Designing an antibody against the PUA domain of a tRNA-guanine transglycosylase

A phenylalanine on a loop of the target lies among other aromatic residues, and the starting antibody gathers light-chain side chains around its ring. The target is the PUA domain of tRNA-guanine(15) transglycosylase from Picrophilus torridus. All structures and effects described here come from a structural model, so they are plausible predictions that no experiment has checked.

Target sequence: GLRVVVDDESGRFNANGYNVFFKFIKSFDTGIIPGNETLVVSEDDDLYAVGKAAVSGIEMYYYKSGVAVKVHEGVN

Starting antibody Fv: VH: EVQLVESGGGLVQPGGSLRLSCATSGYTDDDYEIHWVRQAPGKGLEWVASIYPDSGKTNYNQRFKGRFTISLDKSKRTAYLQMNSLRAEDTAVYYCASNEFDYFDYWGQGTLVTVSS VL: DIQMTQSPSSLSASVGDRVTITCRASQSLSPPMAYLVHWYQQKPGKAPKVLISYVSRLQSGVPSRFSGSGSGTDFTLTISSLQPEDFATYYCQHYDLGRATFGQGTKVEIK

Structure prediction before any mutation:
Amino acid sequence: GLRVVVDDESGRFNANGYNVFFKFIKSFDTGIIPGNETLVVSEDDDLYAVGKAAVSGIEMYYYKSGVAVKVHEGVN
Amino acid sequence: EVQLVESGGGLVQPGGSLRLSCATSGYTDDDYEIHWVRQAPGKGLEWVASIYPDSGKTNYNQRFKGRFTISLDKSKRTAYLQMNSLRAEDTAVYYCASNEFDYFDYWGQGTLVTVSS
Amino acid sequence: DIQMTQSPSSLSASVGDRVTITCRASQSLSPPMAYLVHWYQQKPGKAPKVLISYVSRLQSGVPSRFSGSGSGTDFTLTISSLQPEDFATYYCQHYDLGRATFGQGTKVEIK
Repeated sequence: GLRVVVDDESGRFNANGYNVFFKFIKSFDTGIIPGNETLVVSEDDDLYAVGKAAVSGIEMYYYKSGVAVKVHEGVN
Repeated sequence: EVQLVESGGGLVQPGGSLRLSCATSGYTDDDYEIHWVRQAPGKGLEWVASIYPDSGKTNYNQRFKGRFTISLDKSKRTAYLQMNSLRAEDTAVYYCASNEFDYFDYWGQGTLVTVSS
Repeated sequence: DIQMTQSPSSLSASVGDRVTITCRASQSLSPPMAYLVHWYQQKPGKAPKVLISYVSRLQSGVPSRFSGSGSGTDFTLTISSLQPEDFATYYCQHYDLGRATFGQGTKVEIK
């Protein structure tokens, strides 16, 4: 599936259902479009959460504040 | 365009009950939240309860100690606030509000509840 | 739950003044929870409307004279040059996974 990689600190919050903020994204699949089901993962590809992309993957380069992925289910 | 319309407010005696309605329109999926927020005359905003339409999960402000219950009729796209054992201090304008993300971007006009003898 | 203590409870100001409103969380917030602080404006007889989301993000249509900042326990809303339409009551809010807490409000009145 399509992936957004976050730092471990953010990932622990995302696992509890918090949304993914742009500031904490380390990398992402550039093929993402808004509304895509998106996996929120660690750098080691461990799953933290599943959600919907709020923007395209290209747009994730440019935004510095706000929510990138709306989490609908964290692993915890 | 998302719209929220409250109804069901009115005059009720202490100890009575009242059910408020929040009719929603304009959402294309169930990926949002509905909240009730009240405001006593001349006072600030006080969050009451929320419901997630998609899962049915609810949250409550413990200040009301189970006297208020939020519910949802998905087919009518309408949330309810059942208020029991009403007291004079429950007199307020009751707003419904909704959010796709983490802040309340849509609000209704409010409905007035007056609890008085 | 986190309590939000807002100050001042009211202030009088003239058109053109710089106004600062503060909101203090009952415990220190760290990211991402520190970002879940929002500001609302309410005019008499109207429902509130969101001005600033996520501490500092200006909502669409909100004039640039409004700004927000903060971290930890302390969050501020600033109006750089007060206009006649800004006389209103302002609320901070902390949001947490379907739960919310509002500050007590700050009424901004004409001097």

Numbering is sequential along each chain. Antibody residues are marked VH or VL, and each design is built on and compared with the incumbent, the best design so far.

1. What happens when VH Phe101Asp in CDR-H3 is combined with VL Asp96Trp in CDR-L3? Result: the design comes out far behind in the prediction, with no reliable placement on the target. VH Phe101 lies against target Ala54, Val67 and Lys70 in the incumbent, while VL Asp96 hydrogen-bonds to target Tyr18. Putting a charge on a largely nonpolar surface could be costly, as could replacing a small polar partner with a bulky ring, but this design cannot separate the two.

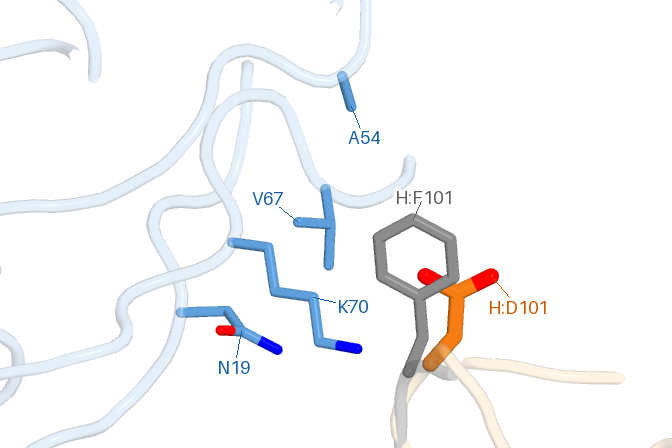
VH Phe101Asp, laid onto the earlier design's pose near target Asn19, Ala54, Val67 and Lys70, with the old side chain gray, the new one orange and target residues blue. Only one of the repeated predictions is pictured each time, with dashes for its possible hydrogen bonds; the text counts only contacts that most of the models share.

2. How does VL Tyr35Lys, in CDR-L1, fare? Result: computed binding goes down. The tyrosine rests against target Phe21, Lys23 and Phe24, whereas the lysine design cannot be placed with confidence. Lysine may simply cover these aromatic neighbours less well.

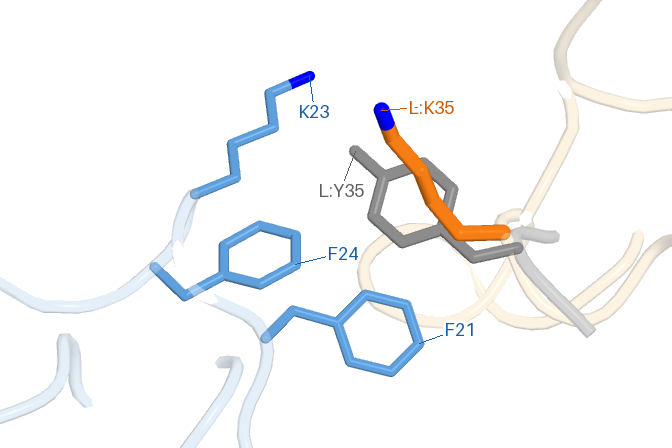
VL Tyr35Lys with target Phe21, Lys23 and Phe24.

3. What does VL Asp96Tyr do on its own? Result: the change is computed to be strongly unfavorable. The aspartate both touches and hydrogen-bonds to target Tyr18, and with tyrosine the model finds no dependable binding mode. Together with design 1, this suggests that an aromatic ring cannot stand in for the compact carboxylate.

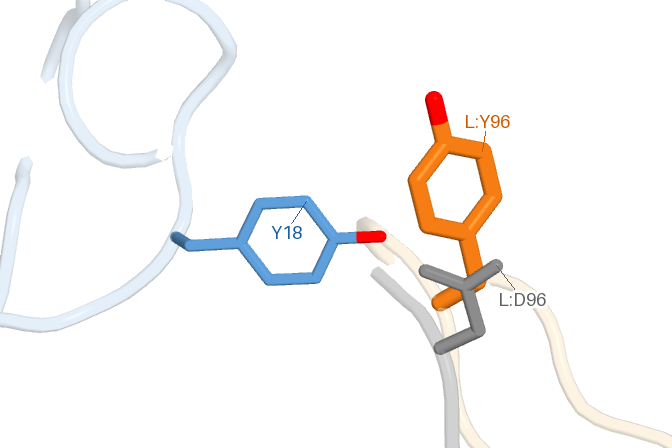
VL Asp96Tyr with target Tyr18.

4. What is the effect of VH Tyr32Asp, which adds an acid to CDR-H1? Result: computed binding stays about level. The tyrosine only grazes target Lys70, while the aspartate forms a salt bridge with it; elsewhere, VL Pro31 leaves target Phe24. Exposed salt bridges often earn little because water already satisfies both charges, which may apply here.

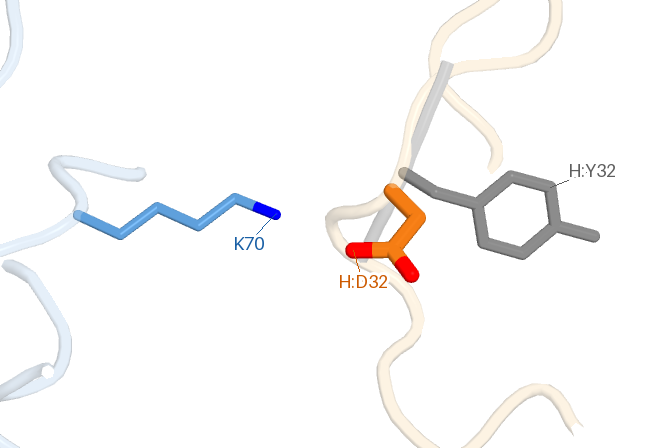
VH Tyr32Asp with target Lys70.

5. How do VL Pro31Ile in CDR-L1 and VL Tyr54Val in CDR-L2 work together? Result: the modelled interface deteriorates. VL Ile31 touches target Phe24 as the proline did. VL Val54 keeps target Phe21 and Gly66 but falls short of Val67, and new contacts from VL Pro32 and VL Arg57 do not compensate. Either the missing ring or the loss of proline's rigidity could be responsible.

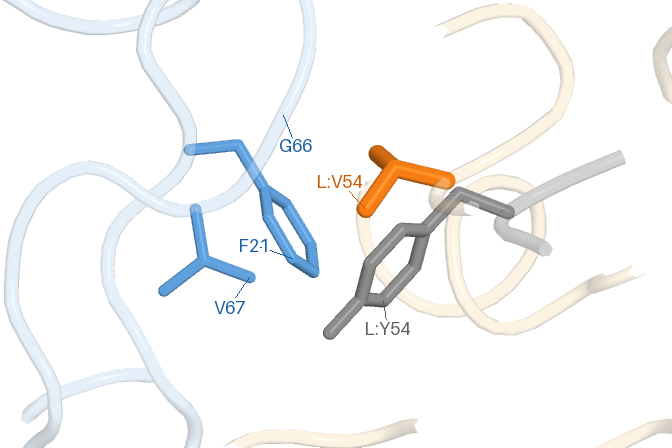
VL Tyr54Val with target Phe21, Gly66 and Val67.

6. Does lengthening a CDR-H1 acid, with VH Asp29Glu, matter? Result: the prediction hardly moves. Glutamate keeps the salt bridge to target Lys52, although VH Asp31 sits less snugly against target Lys70. Either acid seems able to reach a flexible lysine.

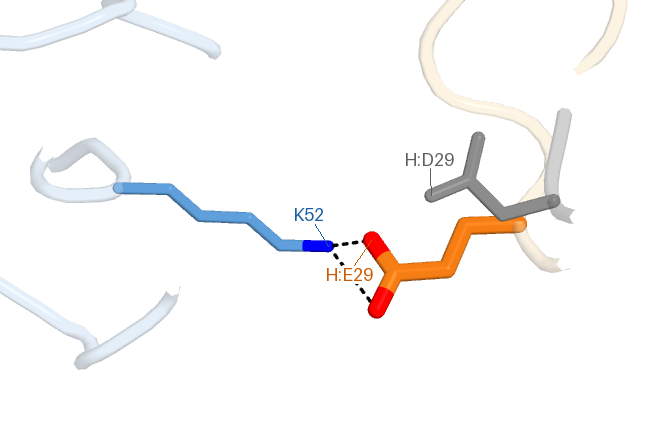
VH Asp29Glu with target Lys52.

7. What if VH Asp31Asn and VH Tyr32Asp shift a negative charge one place along the loop? Result: the design draws level in the prediction. VH Asp31 makes salt bridges to target Lys52 and Lys70, plus a backbone hydrogen bond to the latter; asparagine merely brushes Lys70. VH Asp32 now pairs with that lysine, so the exact position of the acid appears negotiable.

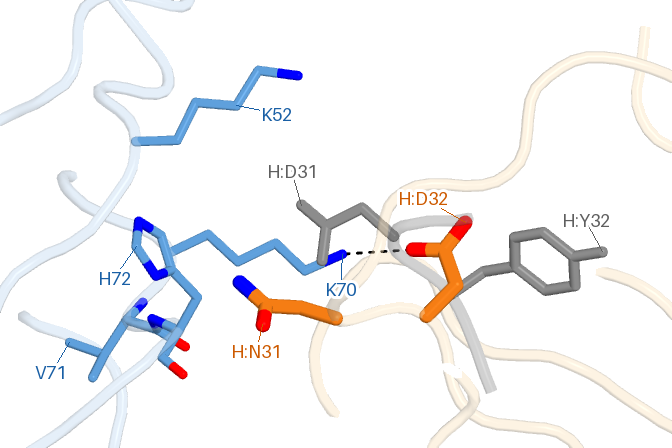
VH Asp31Asn and VH Tyr32Asp with target Lys52, Lys70, Val71 and His72.

8. How does the target respond to VL Leu97Met in CDR-L3? Result: computed binding is essentially unchanged. Methionine covers target Gly17 and Tyr18 just as leucine does, while VL Met33 slips off target Phe13. These similarly sized hydrophobic side chains look interchangeable here.

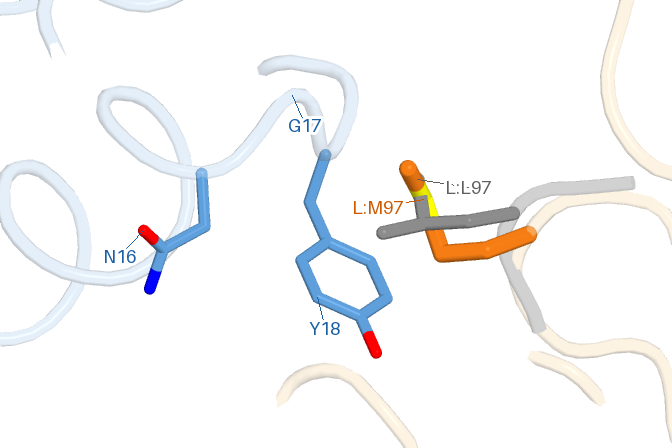
VL Leu97Met with target Asn16, Gly17 and Tyr18.

9. What comes of moving a side-chain branch, with VL Leu36Ile in CDR-L1? Result: the change is computed to be neutral. Both isomers nestle against target Tyr18 and Phe21, presumably filling much the same space. Nearby, VL Pro31 and Pro32 reach target Glu9, and VL Pro32 trades target Phe21 for Phe24, with no net benefit.

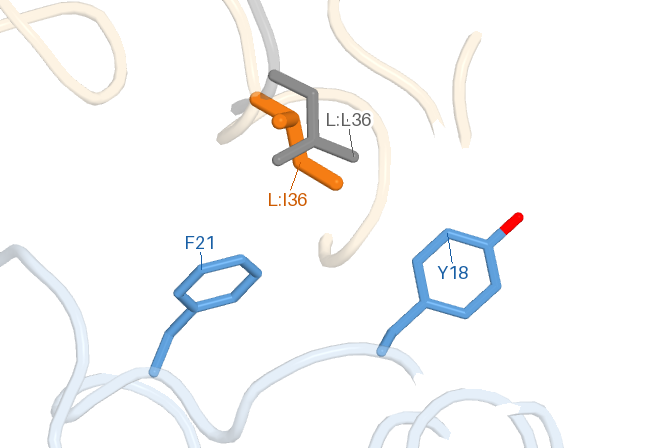
VL Leu36Ile with target Tyr18 and Phe21.

10. What follows from VH Asp102Asn, which swaps an acid for its amide in CDR-H3? Result: computed binding goes down sharply. The aspartate hydrogen-bonds to target Asn19, and the asparagine design has no trustworthy docked structure. Since the two are nearly the same shape, the loss probably reflects the missing charge or the replacement of an accepting oxygen by a donor group.

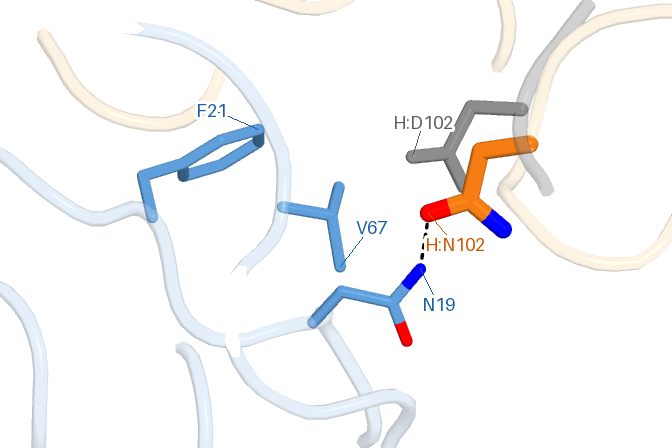
VH Asp102Asn with target Asn19, Phe21 and Val67.

11. Where does VL Tyr35Arg leave the design? Result: it comes out neither ahead nor behind in the prediction. Arginine keeps the tyrosine's contacts with target Phe21 and Phe24, despite bringing a like charge near target Lys23, and VH Asp29 loses its salt bridge. Charge alone therefore does not explain design 2; arginine's flat end group may mimic a ring better than lysine can.

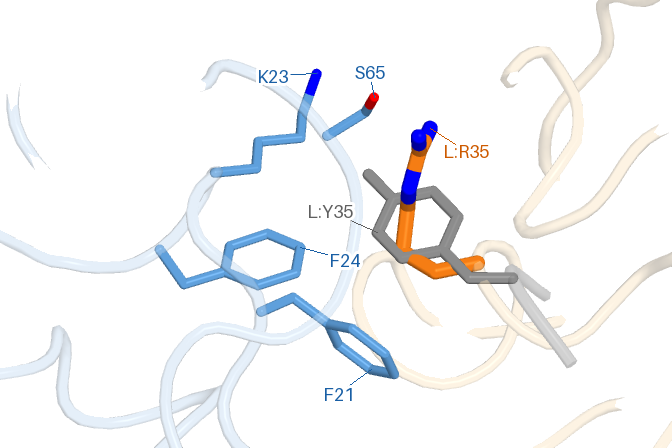
VL Tyr35Arg with target Phe21, Lys23, Phe24 and Ser65.

12. What does a larger ring, from VL Tyr54Trp, do? Result: the modelled interface is about as good as before. Tryptophan spans target Phe21, Gly66 and Val67, exactly as tyrosine does. There seems to be room for the extra bulk but no reward for it.

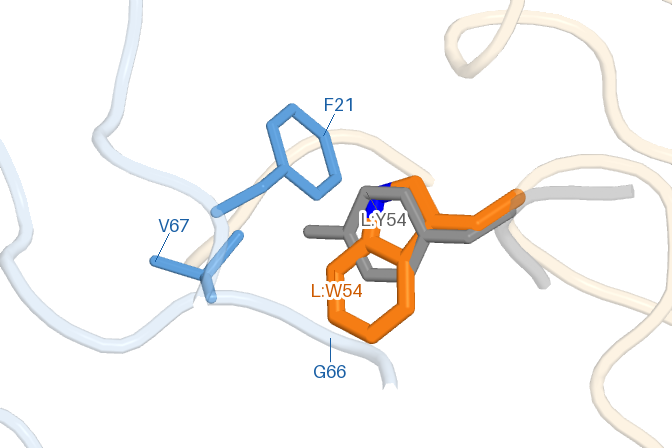
VL Tyr54Trp with target Phe21, Gly66 and Val67.

13. How does the pairing of VH Tyr32Gly with VL Arg57Leu, in CDR-L2, turn out? Result: computed binding holds steady. Before and after, VH position 32 only skims target Lys70, and VL position 57 only skims target Ser65 and Gly66. VH Asp30 takes over target Lys52 from VH Asp29, and VH Asp31 loses its bridge to Lys70, again suggesting that this charged edge is forgiving.

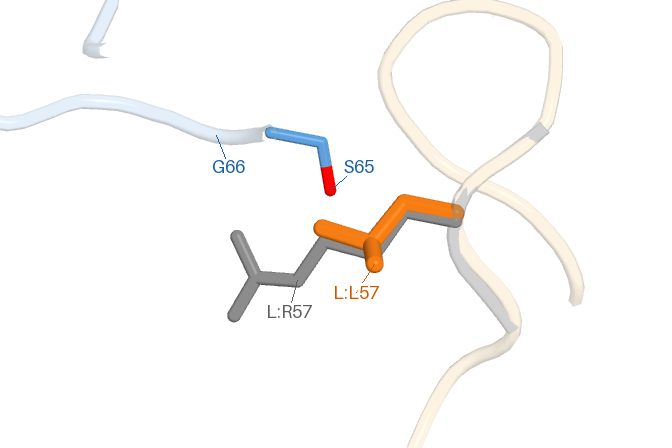
VL Arg57Leu with target Ser65 and Gly66.

14. What happens when VL Pro32Leu and VL Tyr35Trp enlarge two CDR-L1 side chains? Result: the prediction is a tie with the incumbent. VL Leu32 keeps the proline's partners, target Phe13 and Phe21, and adds Ser10, Tyr18 and Phe24. VL Trp35 exchanges target Phe24 for Ser65. Touching more of the target does not by itself improve a design.

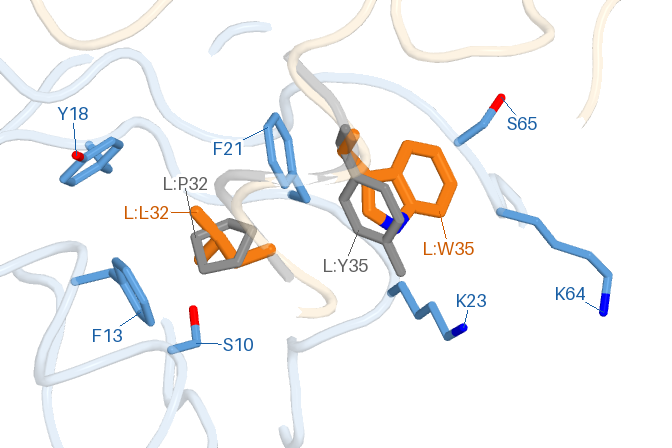
VL Pro32Leu and VL Tyr35Trp with target Ser10, Phe13, Tyr18, Phe21, Lys23 and Ser65.

15. And what of VL Pro32Ala with VL Tyr35Met, which slim down the same positions? Result: the design comes out ahead in the prediction and becomes the incumbent, carrying both changes forward. VL Ala32 keeps target Phe13 but leaves Phe21, and VL Met35 keeps target Phe21 and Phe24 but leaves Lys23. VL Arg57 settles against target Ser65, while the VH Asp29 salt bridge disappears. The contacts do not explain the gain; a more adaptable loop is one possibility, and neither change can be credited alone.

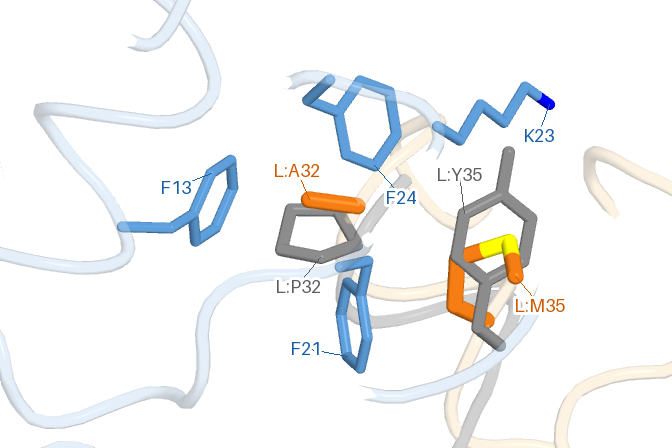
VL Pro32Ala and VL Tyr35Met with target Phe13, Phe21, Lys23 and Phe24.

16. What is the effect of removing a hydroxyl, with VL Tyr54Phe? Result: computed binding goes up, and the change joins the incumbent. The ring still touches target Phe21, Gly66 and Val67, so the contacts alone give no reason. This mostly nonpolar surface may prefer a ring with no polar group to satisfy, which would also fit tryptophan's lack of benefit.

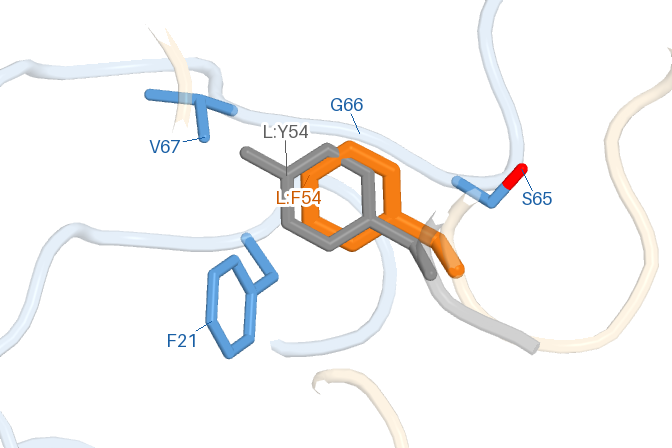
VL Tyr54Phe with target Phe21, Ser65, Gly66 and Val67.

17. What about adding a hydroxyl, with VL Ala32Ser? Result: the modelled interface improves, and this design is the new incumbent. The alanine, by now against target Phe13 and Phe24, offers only nonpolar contact. Serine keeps Phe13 and hydrogen-bonds to target Glu9 through both side chain and backbone. VL Ser30 also bonds to Glu9 and VL Leu36 reaches target Phe13, though VH Phe101 leaves target Ala54. Anchoring the loop to the glutamate probably accounts for the gain.

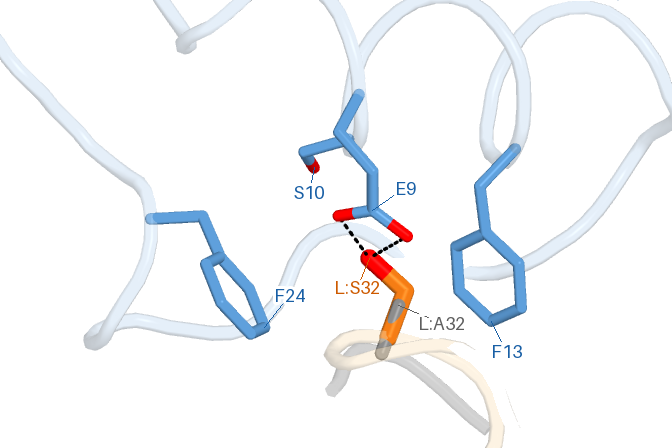
VL Ala32Ser with target Glu9, Ser10, Phe13 and Phe24.

18. How does VL Leu36Phe fare? Result: the design falls far behind in the prediction. Leucine fits among target Phe13, Tyr18 and Phe21, but with phenylalanine the model cannot settle on a complex. Since isoleucine was tolerated earlier, the space probably suits a compact aliphatic group and is too tight for a ring.

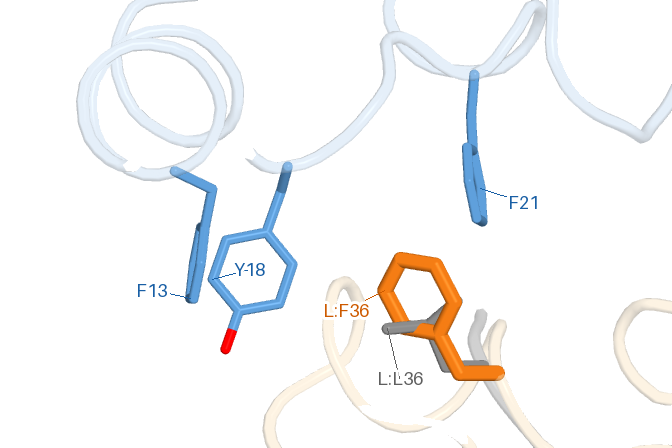
VL Leu36Phe with target Phe13, Tyr18 and Phe21.

The best design overall is design 17, which differs from the start by VL Pro32Ser, VL Tyr35Met and VL Tyr54Phe. It comes out far ahead of the start in the prediction, with a confidently modelled interface.

Final sequence: VH: EVQLVESGGGLVQPGGSLRLSCATSGYTDDDYEIHWVRQAPGKGLEWVASIYPDSGKTNYNQRFKGRFTISLDKSKRTAYLQMNSLRAEDTAVYYCASNEFDYFDYWGQGTLVTVSS VL: DIQMTQSPSSLSASVGDRVTITCRASQSLSPSMAMLVHWYQQKPGKAPKVLISFVSRLQSGVPSRFSGSGSGTDFTLTISSLQPEDFATYYCQHYDLGRATFGQGTKVEIK

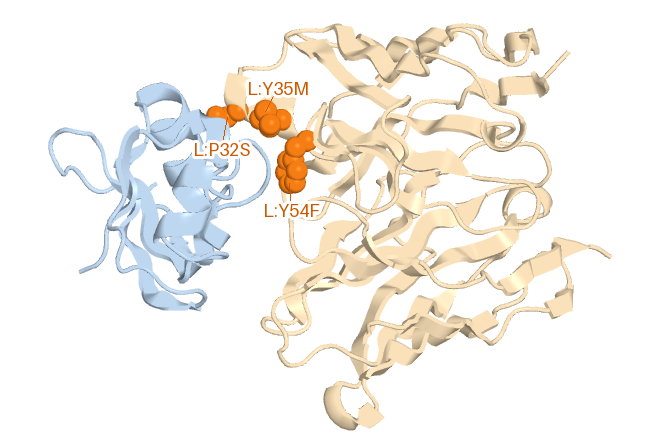
The whole final complex, with the target pale blue, the binder pale orange and the side chains that differ from the start as orange spheres.

The predictions favor a binder that covers the target's aromatic patch of Phe13, Tyr18, Phe21 and Phe24 with moderately sized hydrophobic side chains: leucine or isoleucine at VL 36, methionine at VL 35 (tested only alongside a small residue at VL 32), and leucine or methionine at VL 97. Phenylalanine at VL 54 best suits target Phe21, Gly66 and Val67, and VH Phe101, never changed alone, continues that cover toward target Lys70.

Around the patch, they favor small polar partners: VL Ser32 for target Glu9, VL Asp96 for target Tyr18 and VH Asp102 for target Asn19. Rearranging the CDR-H1 acids near target Lys52 and Lys70 makes little computed difference. The predictions argue against aromatic rings at VL 36 or VL 96, lysine at VL 35 and asparagine at VH 102.